The starting design is an antibody Fv modelled against a LytTR family DNA-binding domain-containing protein from Bacillota.

Target sequence: MINFDDIVMFEKNSRAVNLYTKDHDIIKFYENFDDLDSRIPPNFFKTYKSYIVNLKLIHKVIPTSKSSLEIKFINFQESATLSK

Starting design: VH: EVQLVESGGGLVQPGGSLRLSCAASGFTISTGLMHWVRQAPGKGLEWVSAISPKLGTTYYADSVKGRFTISRDNSKNTLYLQMNSLRAEDTAVYYCARPDPSDPYRGWLFAVWGQGTLVTVSS VL: DIQMTQSPSSLSASVGDRVTITCQASQDIWDYLNWYQQKPGKAPKLLIYDATKLQTGVPSRFSGSGSGTDFTFTISSLQPEDIATYYCQQNERRPVTFGQGTKVEIK

The two are predicted to dock like this:
């Protein structure tokens, strides 16, 4: 059982979704991102198509190019990318 | 009270195998990431491997992938490192380490360390 | 991989001196920088985390500063028990990596 507060982000990787936890677990499952987004709490934000991020756990958001941002999380080594 | 004790180091020939153990006391190893970090004689520190507390997600340095296997036995409160296909460059003191039990989400911060166990790979 | 480069490789100082060690990351690691002390024959001990925060039980003469790529570790007044090798370590991304170490001696 995984609390939403313990979820750092969801990452879409081909057909799989990778769920990253504050405990540094990675859970792989298969689900459509739009369906997933409809069932999660409002403190999660869907980037374009690749990530759903926990806004409460964001540490910094940093430009990496003219058209992309990197989202860094508190106490975490994985990041999300937001492309324009 | 919080303690990690490594064992199982020794002398082994190239291509050989060795299993290291790390016994924990004063906390439950399933509460935070557990790590192996090594230090070649006279050299700096190198992170080797990690295992997550709940589901056992494993992480490996590129230099050891496919040769080393991290595992744990929660009933014995013990972390393991199975080392296969050992090479001379694997010679090091091997430490187990973890985040502070009071702040386990800082998983890649090494607040608790064992004393280390020496592994020598030499013909 | 992120390379961490420390300066100097070694230094000698007198008791009471201010000692400064620098650490440079090969790319931006923001404040994901930690400092460890390793006395001869012993395991490393965490001193500073998140660039500036003092670990519980660590004397206040130890401090850290910096962000981005350039970091500084300071001992405000060197004590005899501070003879050790000091390592910086980044945990911004995997694999986490350490500097090569700075050996501090009393002259």
């Amino acid at each position: 059982m995984i609390n939403f507060d313990d979820i750092v982000m969801f990452e879409k990787n081909s057909r799989a979704v990778n769920l990253y936890t504050k405990d540094h677990d990675i859970i792989k499952f298969y689900e459509n991102f739009d369906d997933l987004d409809s069932r999660i709490p409002p403190n999660f934000f869907k980037t374009y198509k690749s990530y759903i991020v926990n806004l409460k756990l964001i540490h910094k958001v940093i430009p990496t190019s003219k058209s992309s941002l990197e989202i860094k999380f508190i106490n975490f080594q994985e990041s999300a990318t937001l492309s324009k | 009270e919080v303690q990690l004790v490594e064992s199982g180091g020794g002398l082994v020939q190239p291509g050989g195998s060795l299993r290291l153990s790390c016994a924990a006391s004063g906390f439950t190893i399933s509460t935070g990431l557990m790590h192996w970090v090594r230090q070649a004689p006279g050299k700096g520190l190198e992170w080797v491997s990690a295992i997550s507390p709940k589901l056992g997600t494993t992480y490996y340095a590129d230099s050891v992938k496919g040769r080393f296997t991290i595992s744990r036995d929660n009933s014995k409160n013990t972390l393991y490192l199975q080392m296969n296909s050992l090479r001379a460059e694997d010679t090091a003191v091997y430490y187990c380490a973890r985040p502070d039990p009071s702040d386990p989400y800082r998983g890649w911060l090494f607040a608790v360390w064992g004393q280390g166990t020496l592994v020598t790979v030499s013909s | 991989d992120i390379q961490m480069t420390q300066s100097p490789s070694s230094l000698s100082a007198s008791v009471g001196d201010r000692v400064t060690i620098t650490c440079q990351a090969s790319q931006d690691i923001w404040d994901y920088l930690n400092w460890y002390q390793q006395k001869p024959g012993k395991a490393p001990k965490l001193l500073i985390y998140d660039a500036t925060k003092l670990q519980t039980g660590v004397p206040s003469r130890f401090s850290g500063s910096g962000s981005g790529t350039d970091f500084t570790f300071t001992i405000s007044s060197l004590q005899p028990e501070d003879i050790a090798t000091y390592y910086c370590q980044q945990n911004e991304r995997r694999p986490v990596t350490f500097g090569q170490g700075t050996k501090v001696e009393i002259k």

Numbering runs sequentially along each chain, with no antibody scheme, and binder residues are marked heavy or light. Every structure and outcome here is computed, and none has been checked by experiment.

The heavy chain lies along the target's loop and strand from K22 to I27, with CDR-H2 beside D23 and D25 and CDR-H3 reaching across to N75 and Q77. The light chain covers the target's strand residues H59, K60, I62, E70 and K72 and meets a loop at Q77 and E78. This design is the current lead until another outranks it.

The first design changes heavy S to T at position 52 and light E to F at position 92. The serine hydrogen-bonds to target D25, and the glutamate forms a salt bridge with target K72. The predicted verdict is an impaired binder. The model cannot place it reliably, so its contacts are unknown. Either crowding by the added methyl or loss of the charge pair could be responsible.

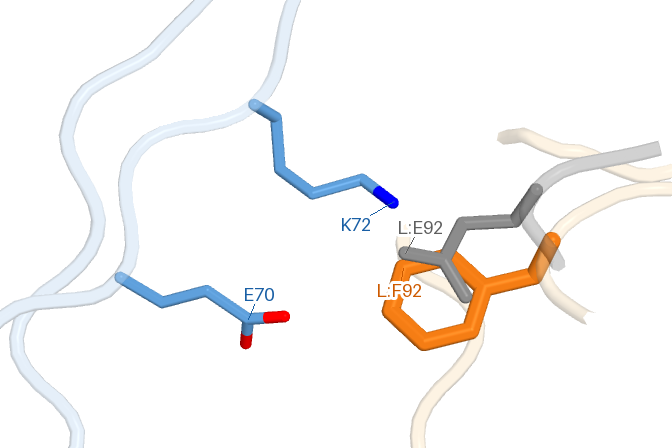
Light E to F at position 92 near target E70 and K72, with the old side chain gray, the new one orange and target residues blue. Each close-up shows one of several predicted models, with close polar atoms joined by dashes; the discussion ignores those that don't recur across predictions.

Next comes heavy W to F at position 108, in CDR-H3. The tryptophan hydrogen-bonds to target H24 and Q77 and rests against Q77. The computed call is that binding is up, and this becomes the current lead. Phenylalanine gives up the hydrogen bonds but lies against both residues, suggesting that the fit of the ring matters more here than polar bonding.

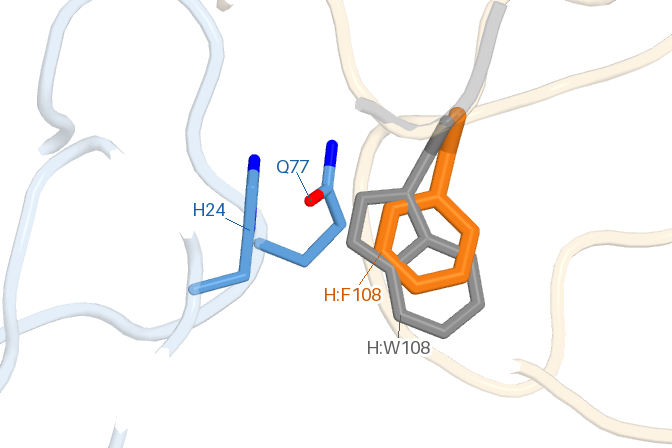
Heavy W to F at position 108, with target H24 and Q77.

Heavy S to N at position 52 replaces the hydroxyl that bonds to target D25. The modelled complex suggests that this greatly loosens binding. No dependable binding geometry emerges. Asparagine can also donate hydrogen bonds, so the trouble may be its greater bulk so close to the target strand.

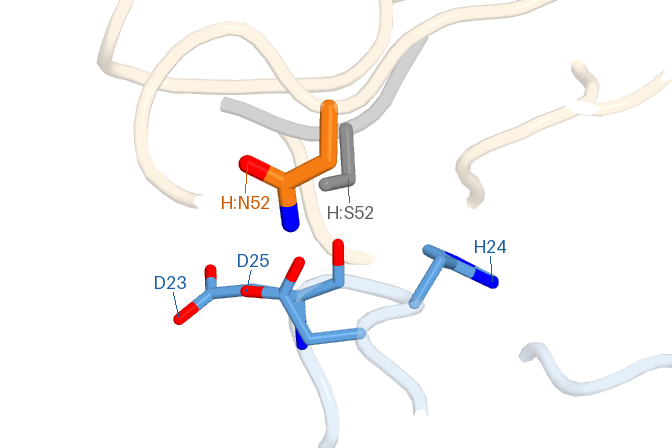
Heavy S to N at position 52, overlaid on the earlier design's pose, with target D23, H24 and D25.

Light W to Y at position 30 alters a CDR-L1 ring that leans on target K60 and I62. What it produces is essentially unaltered predicted binding, and the lead stays. Tyrosine keeps those contacts and also reaches target K72. Either aromatic seems able to cover this patch of isoleucine and lysine carbon chains.

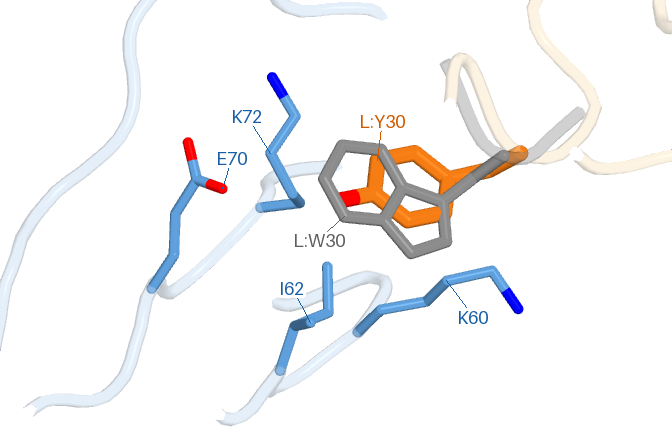
Light W to Y at position 30, with target K60, I62, E70 and K72.

Heavy L55 touches target D25 and I27 and makes a backbone hydrogen bond to D25. If heavy L to V at position 55 is made, binding is likely to be better, so the valine is carried forward. Its own contacts match leucine's. Nearby, heavy K54 gains a backbone bond to D25 but loses some contact with target D23, and heavy T57 loses a bond to D25. The loop may settle differently, though the contacts do not clearly explain the gain.

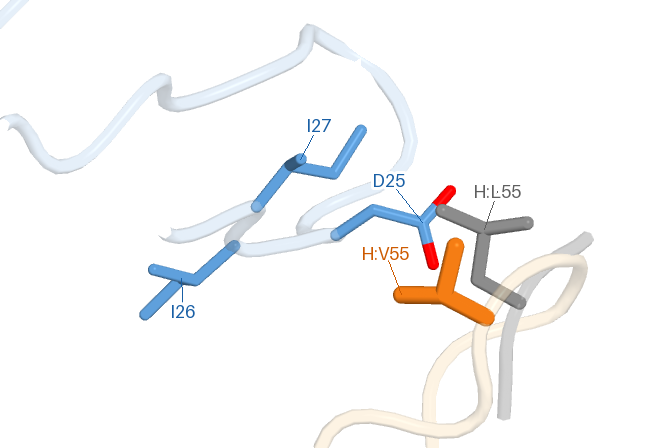
Heavy L to V at position 55, with target D25, I26 and I27.

Heavy L to N at position 33 changes the CDR-H1 residue that sits against target H24. Relative to the current lead, predicted affinity decreases. Asparagine still touches H24 and adds a hydrogen bond to the backbone of target D23. That bond probably does not repay the cost of burying an amide where a nonpolar side chain was.

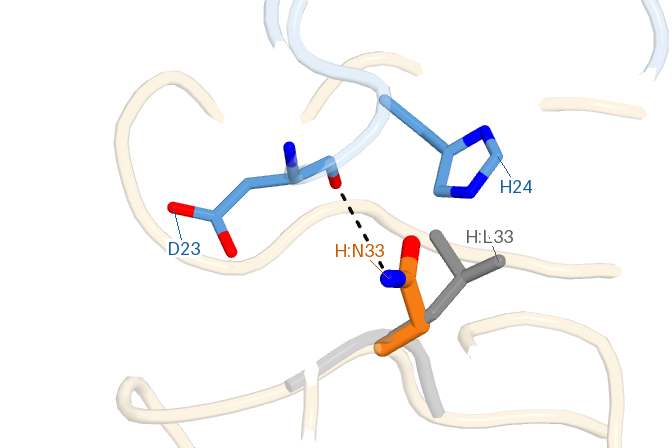
Heavy L to N at position 33, with target D23 and H24.

Another design pairs heavy F to Y at position 108 with light D to Y at position 31. The phenylalanine contacts target H24 and Q77, while the aspartate only grazes target H59. The prediction is an equivalent binder, and neither mutation is kept. Heavy Y108 preserves the ring contacts, and light Y31 settles against H59. Light Y32 shifts its backbone partner from target F73 to N75, while heavy R106 loses its bond to N75. These gains and losses may cancel.

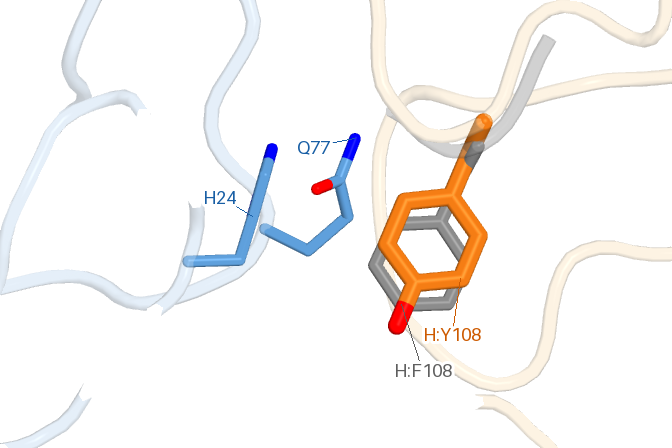
Heavy F to Y at position 108, with target H24 and Q77.

Heavy S to G at position 52 now comes with light E to D at position 92. The serine bonds to target D25, and the glutamate pairs with target K72 but lies near the like charge of target E70. The computed call is that binding is up, and both mutations enter the current lead.

Glycine hardly contacts D25, but heavy G56 and T57 gain hydrogen bonds to it, as though removing the side chain lets the loop close in. Light D92 forms salt bridges with both K60 and K72 of the target, without the close approach to E70. Light Y32 loses its bond to the target F73 backbone. Either mutation could account for the improvement.

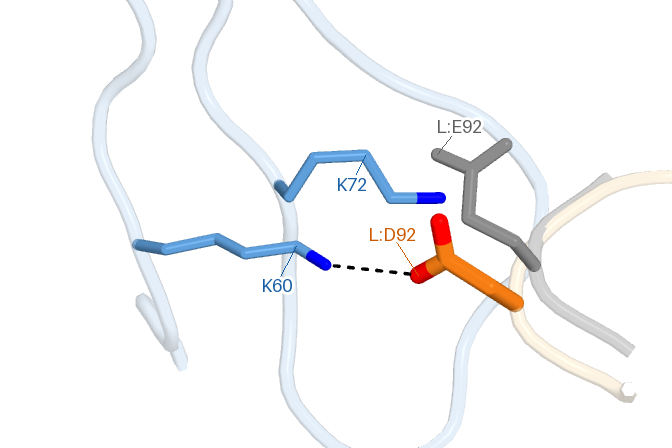
Light E to D at position 92, with target K60 and K72.

Heavy K to N at position 54 changes a lysine that forms a salt bridge with target D23 and a backbone bond to D25. The model suggests that this loosens binding. Asparagine keeps the backbone bond and hydrogen-bonds to D23, but a neutral amide is presumably a weaker partner for that carboxylate than a positive charge.

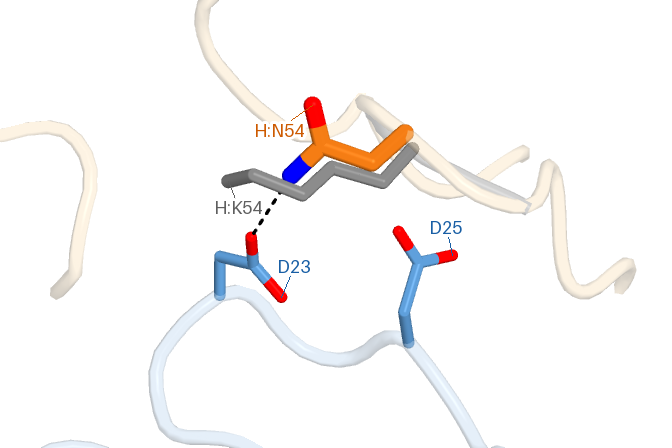
Heavy K to N at position 54, with target D23 and D25.

Heavy L to G at position 33 takes away the side chain resting on target H24. The result is much weaker predicted binding, with no trustworthy placement of the binder. Together with the asparagine design, this suggests that the position needs nonpolar bulk, to cover H24 or to support the neighboring loops.

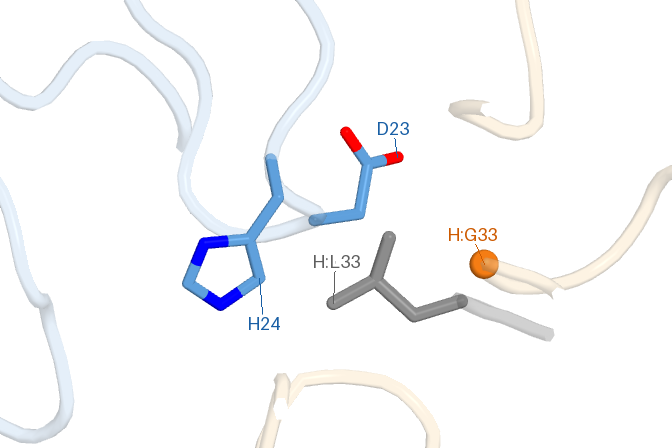
Heavy L to G at position 33, with target D23 and H24.

The next design combines heavy F to E at position 108 and light R to Q at position 94. The ring lies against target H24 and Q77, and the arginine pairs with target E78. With these mutations, binding is likely to be far poorer. The modelled complex is too uncertain to yield contacts. Putting a charge in the aromatic site and removing a salt bridge are both plausible costs, and they cannot be separated here.

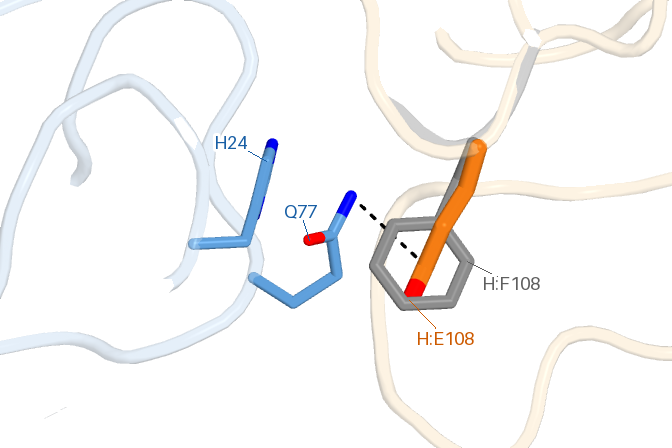
Heavy F to E at position 108, with target H24 and Q77.

Light Y to E at position 32 is tried with light Q to H at position 55. The tyrosine lies against target H59 and hydrogen-bonds to it and to the target N75 backbone, while the glutamine has no lasting target contact. Predicted affinity increases, making this the current lead. Yet light E32 only brushes H59, and light H55 makes no consistent contact either. An acid might suit the neighborhood of target K60, but the contacts do not explain the result, and neither mutation can be credited alone.

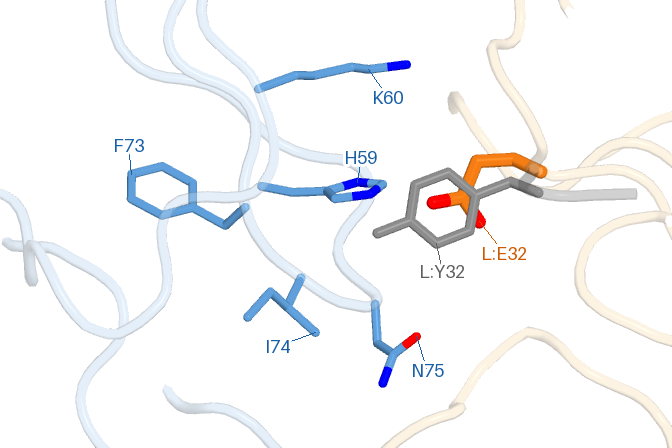
Light Y to E at position 32, with target H59, K60, F73, I74 and N75.

Heavy V to L at position 55 and heavy F to W at position 108 restore the starting residues at both sites. The valine touches target D25 and I27, and the phenylalanine touches target H24 and Q77. The predicted verdict is an impaired binder. Leucine makes the same contacts as valine, while tryptophan hydrogen-bonds to Q77 but loses contact with H24. This agrees with the earlier single mutations, although it does not show how the loss is shared.

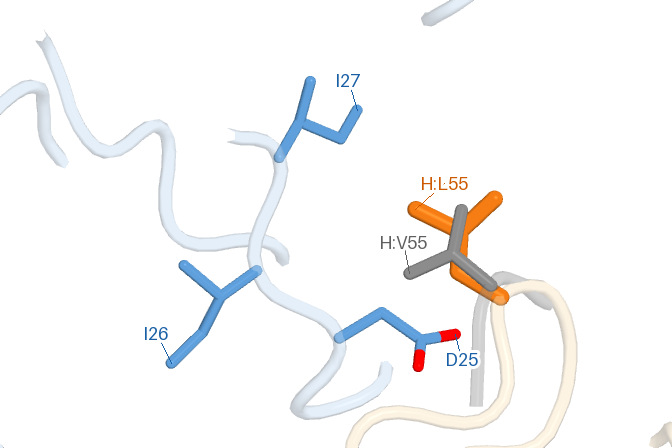
Heavy V to L at position 55, with target D25, I26 and I27.

Heavy V to H at position 55 again varies the residue beside target D25 and I27. The computed call is that binding is about flat, so valine stays. Histidine retains both contacts and the backbone bond to D25. Since a larger, more polar side chain does about as well, small size alone is unlikely to explain valine's advantage over leucine.

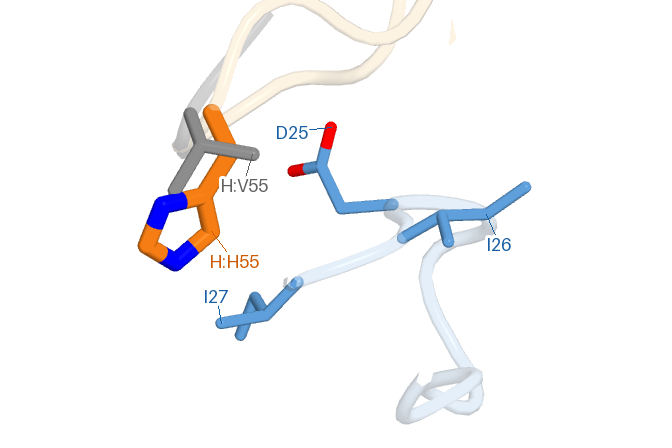
Heavy V to H at position 55, with target D25, I26 and I27.

Heavy T to P at position 57 is paired with light R to L at position 93. The threonine bonds to target D25 through both backbone and side chain, and to the target I26 backbone. The arginine forms a salt bridge with target E70, though it lies near target K72. The modelled complex suggests much looser binding.

Proline, which lacks both a hydroxyl and a backbone NH, touches D25 and I26 without bonding to them, and leucine only skims target K72 and Q77. Heavy K54 also loses its bond to D25, and heavy Y59 its bond to the target H24 backbone. The disrupted network and the missing salt bridge may both contribute.

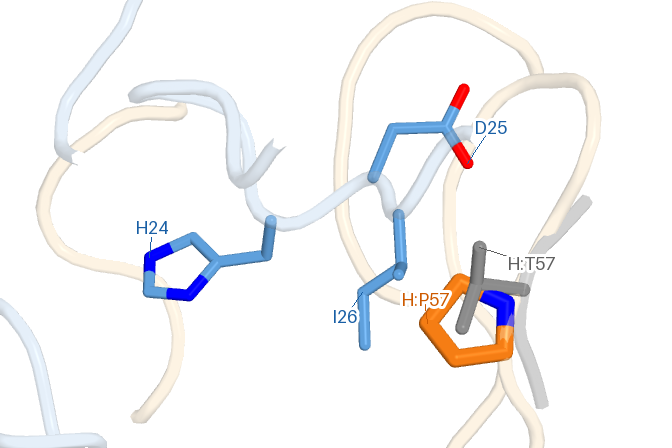
Heavy T to P at position 57, with target H24, D25 and I26.

Heavy R to G at position 106 removes a side chain that hydrogen-bonds to target N75. This produces far weaker predicted binding. Glycine makes no sustained target contact, and neighboring heavy Y105 loses its backbone bond to target H24. The arginine may help hold CDR-H3 in shape, or glycine may make the loop too flexible.

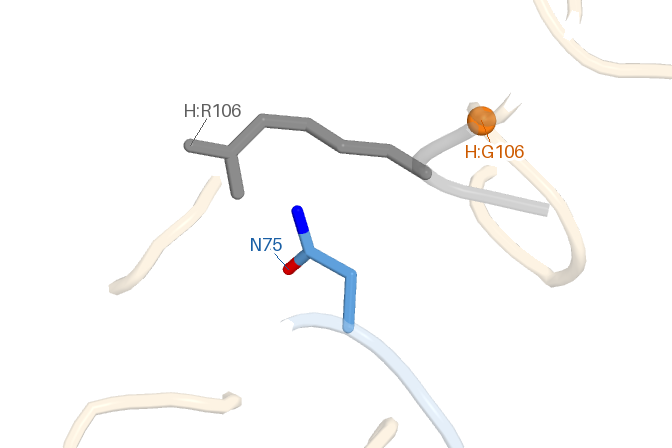
Heavy R to G at position 106, with target N75.

Heavy T to I at position 57 comes with heavy Y to F at position 105. The threonine hydrogen-bonds to target D25 and I26, while the tyrosine rests on target K22 and D23 and bonds to H24 through its backbone. With both mutations, binding is likely to be much poorer. Phenylalanine keeps the tyrosine's contacts, and heavy P53 gains contact with D25. Isoleucine still touches D25 and I26 but loses the hydrogen bonds. That makes position 57 the likelier cause, although no design isolates it.

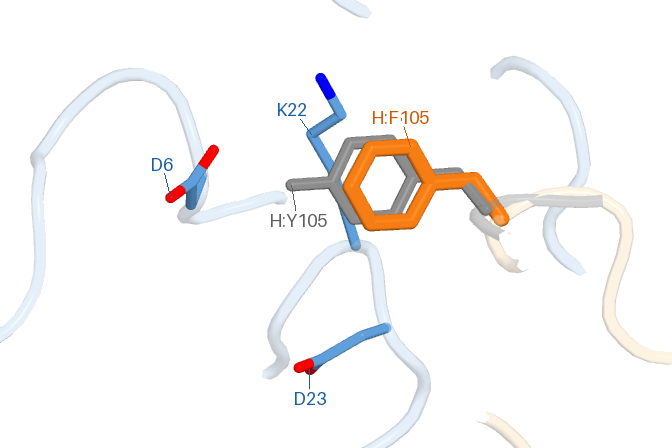
Heavy Y to F at position 105, with target D6, K22 and D23.

The best design overall is the lead established by the mutations at light positions 32 and 55. It carries heavy G52, V55 and F108 with light E32, H55 and D92. It is predicted to bind far better than the starting design, and its interface is modelled with confidence.

Final design: VH: EVQLVESGGGLVQPGGSLRLSCAASGFTISTGLMHWVRQAPGKGLEWVSAIGPKVGTTYYADSVKGRFTISRDNSKNTLYLQMNSLRAEDTAVYYCARPDPSDPYRGFLFAVWGQGTLVTVSS VL: DIQMTQSPSSLSASVGDRVTITCQASQDIWDELNWYQQKPGKAPKLLIYDATKLHTGVPSRFSGSGSGTDFTFTISSLQPEDIATYYCQQNDRRPVTFGQGTKVEIK

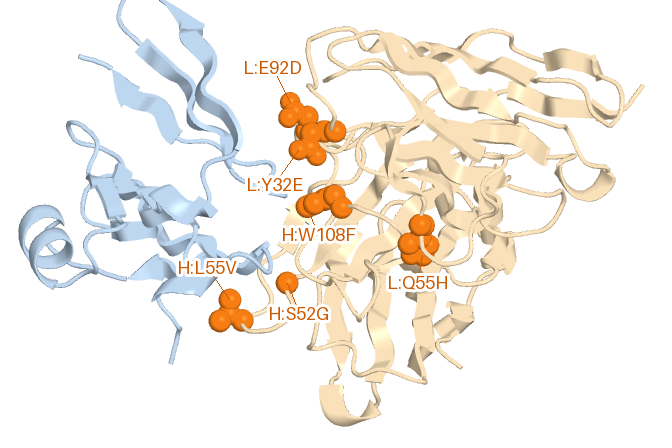
The whole final complex, with the target pale blue, the binder pale orange and side chains that differ from the start as orange spheres.

Against this target, the predictions favor a CDR-H2 that wraps D25 in hydrogen bonds, with a very small residue at heavy 52, threonine at heavy 57 and a positive charge at heavy 54 facing target D23. Valine or histidine suits heavy 55. Target H24 is best met by nonpolar bulk at heavy 33 and a six-membered aromatic ring at heavy 108, which also covers target Q77. Arginine at heavy 106 is favored opposite target N75.

On the light chain, the favored arrangement has an aromatic at position 30 over target K60, a short acid at 92 between target K60 and K72, and arginines at 93 and 94 facing target E70 and E78. The evidence for these charged positions comes only from paired mutations. The predictions argue against enlarging heavy 52, putting glycine at heavy 33 or 106, removing the salt bridges or the hydrogen bonds of heavy 57, and trading a well-fitting nonpolar contact for an extra hydrogen bond.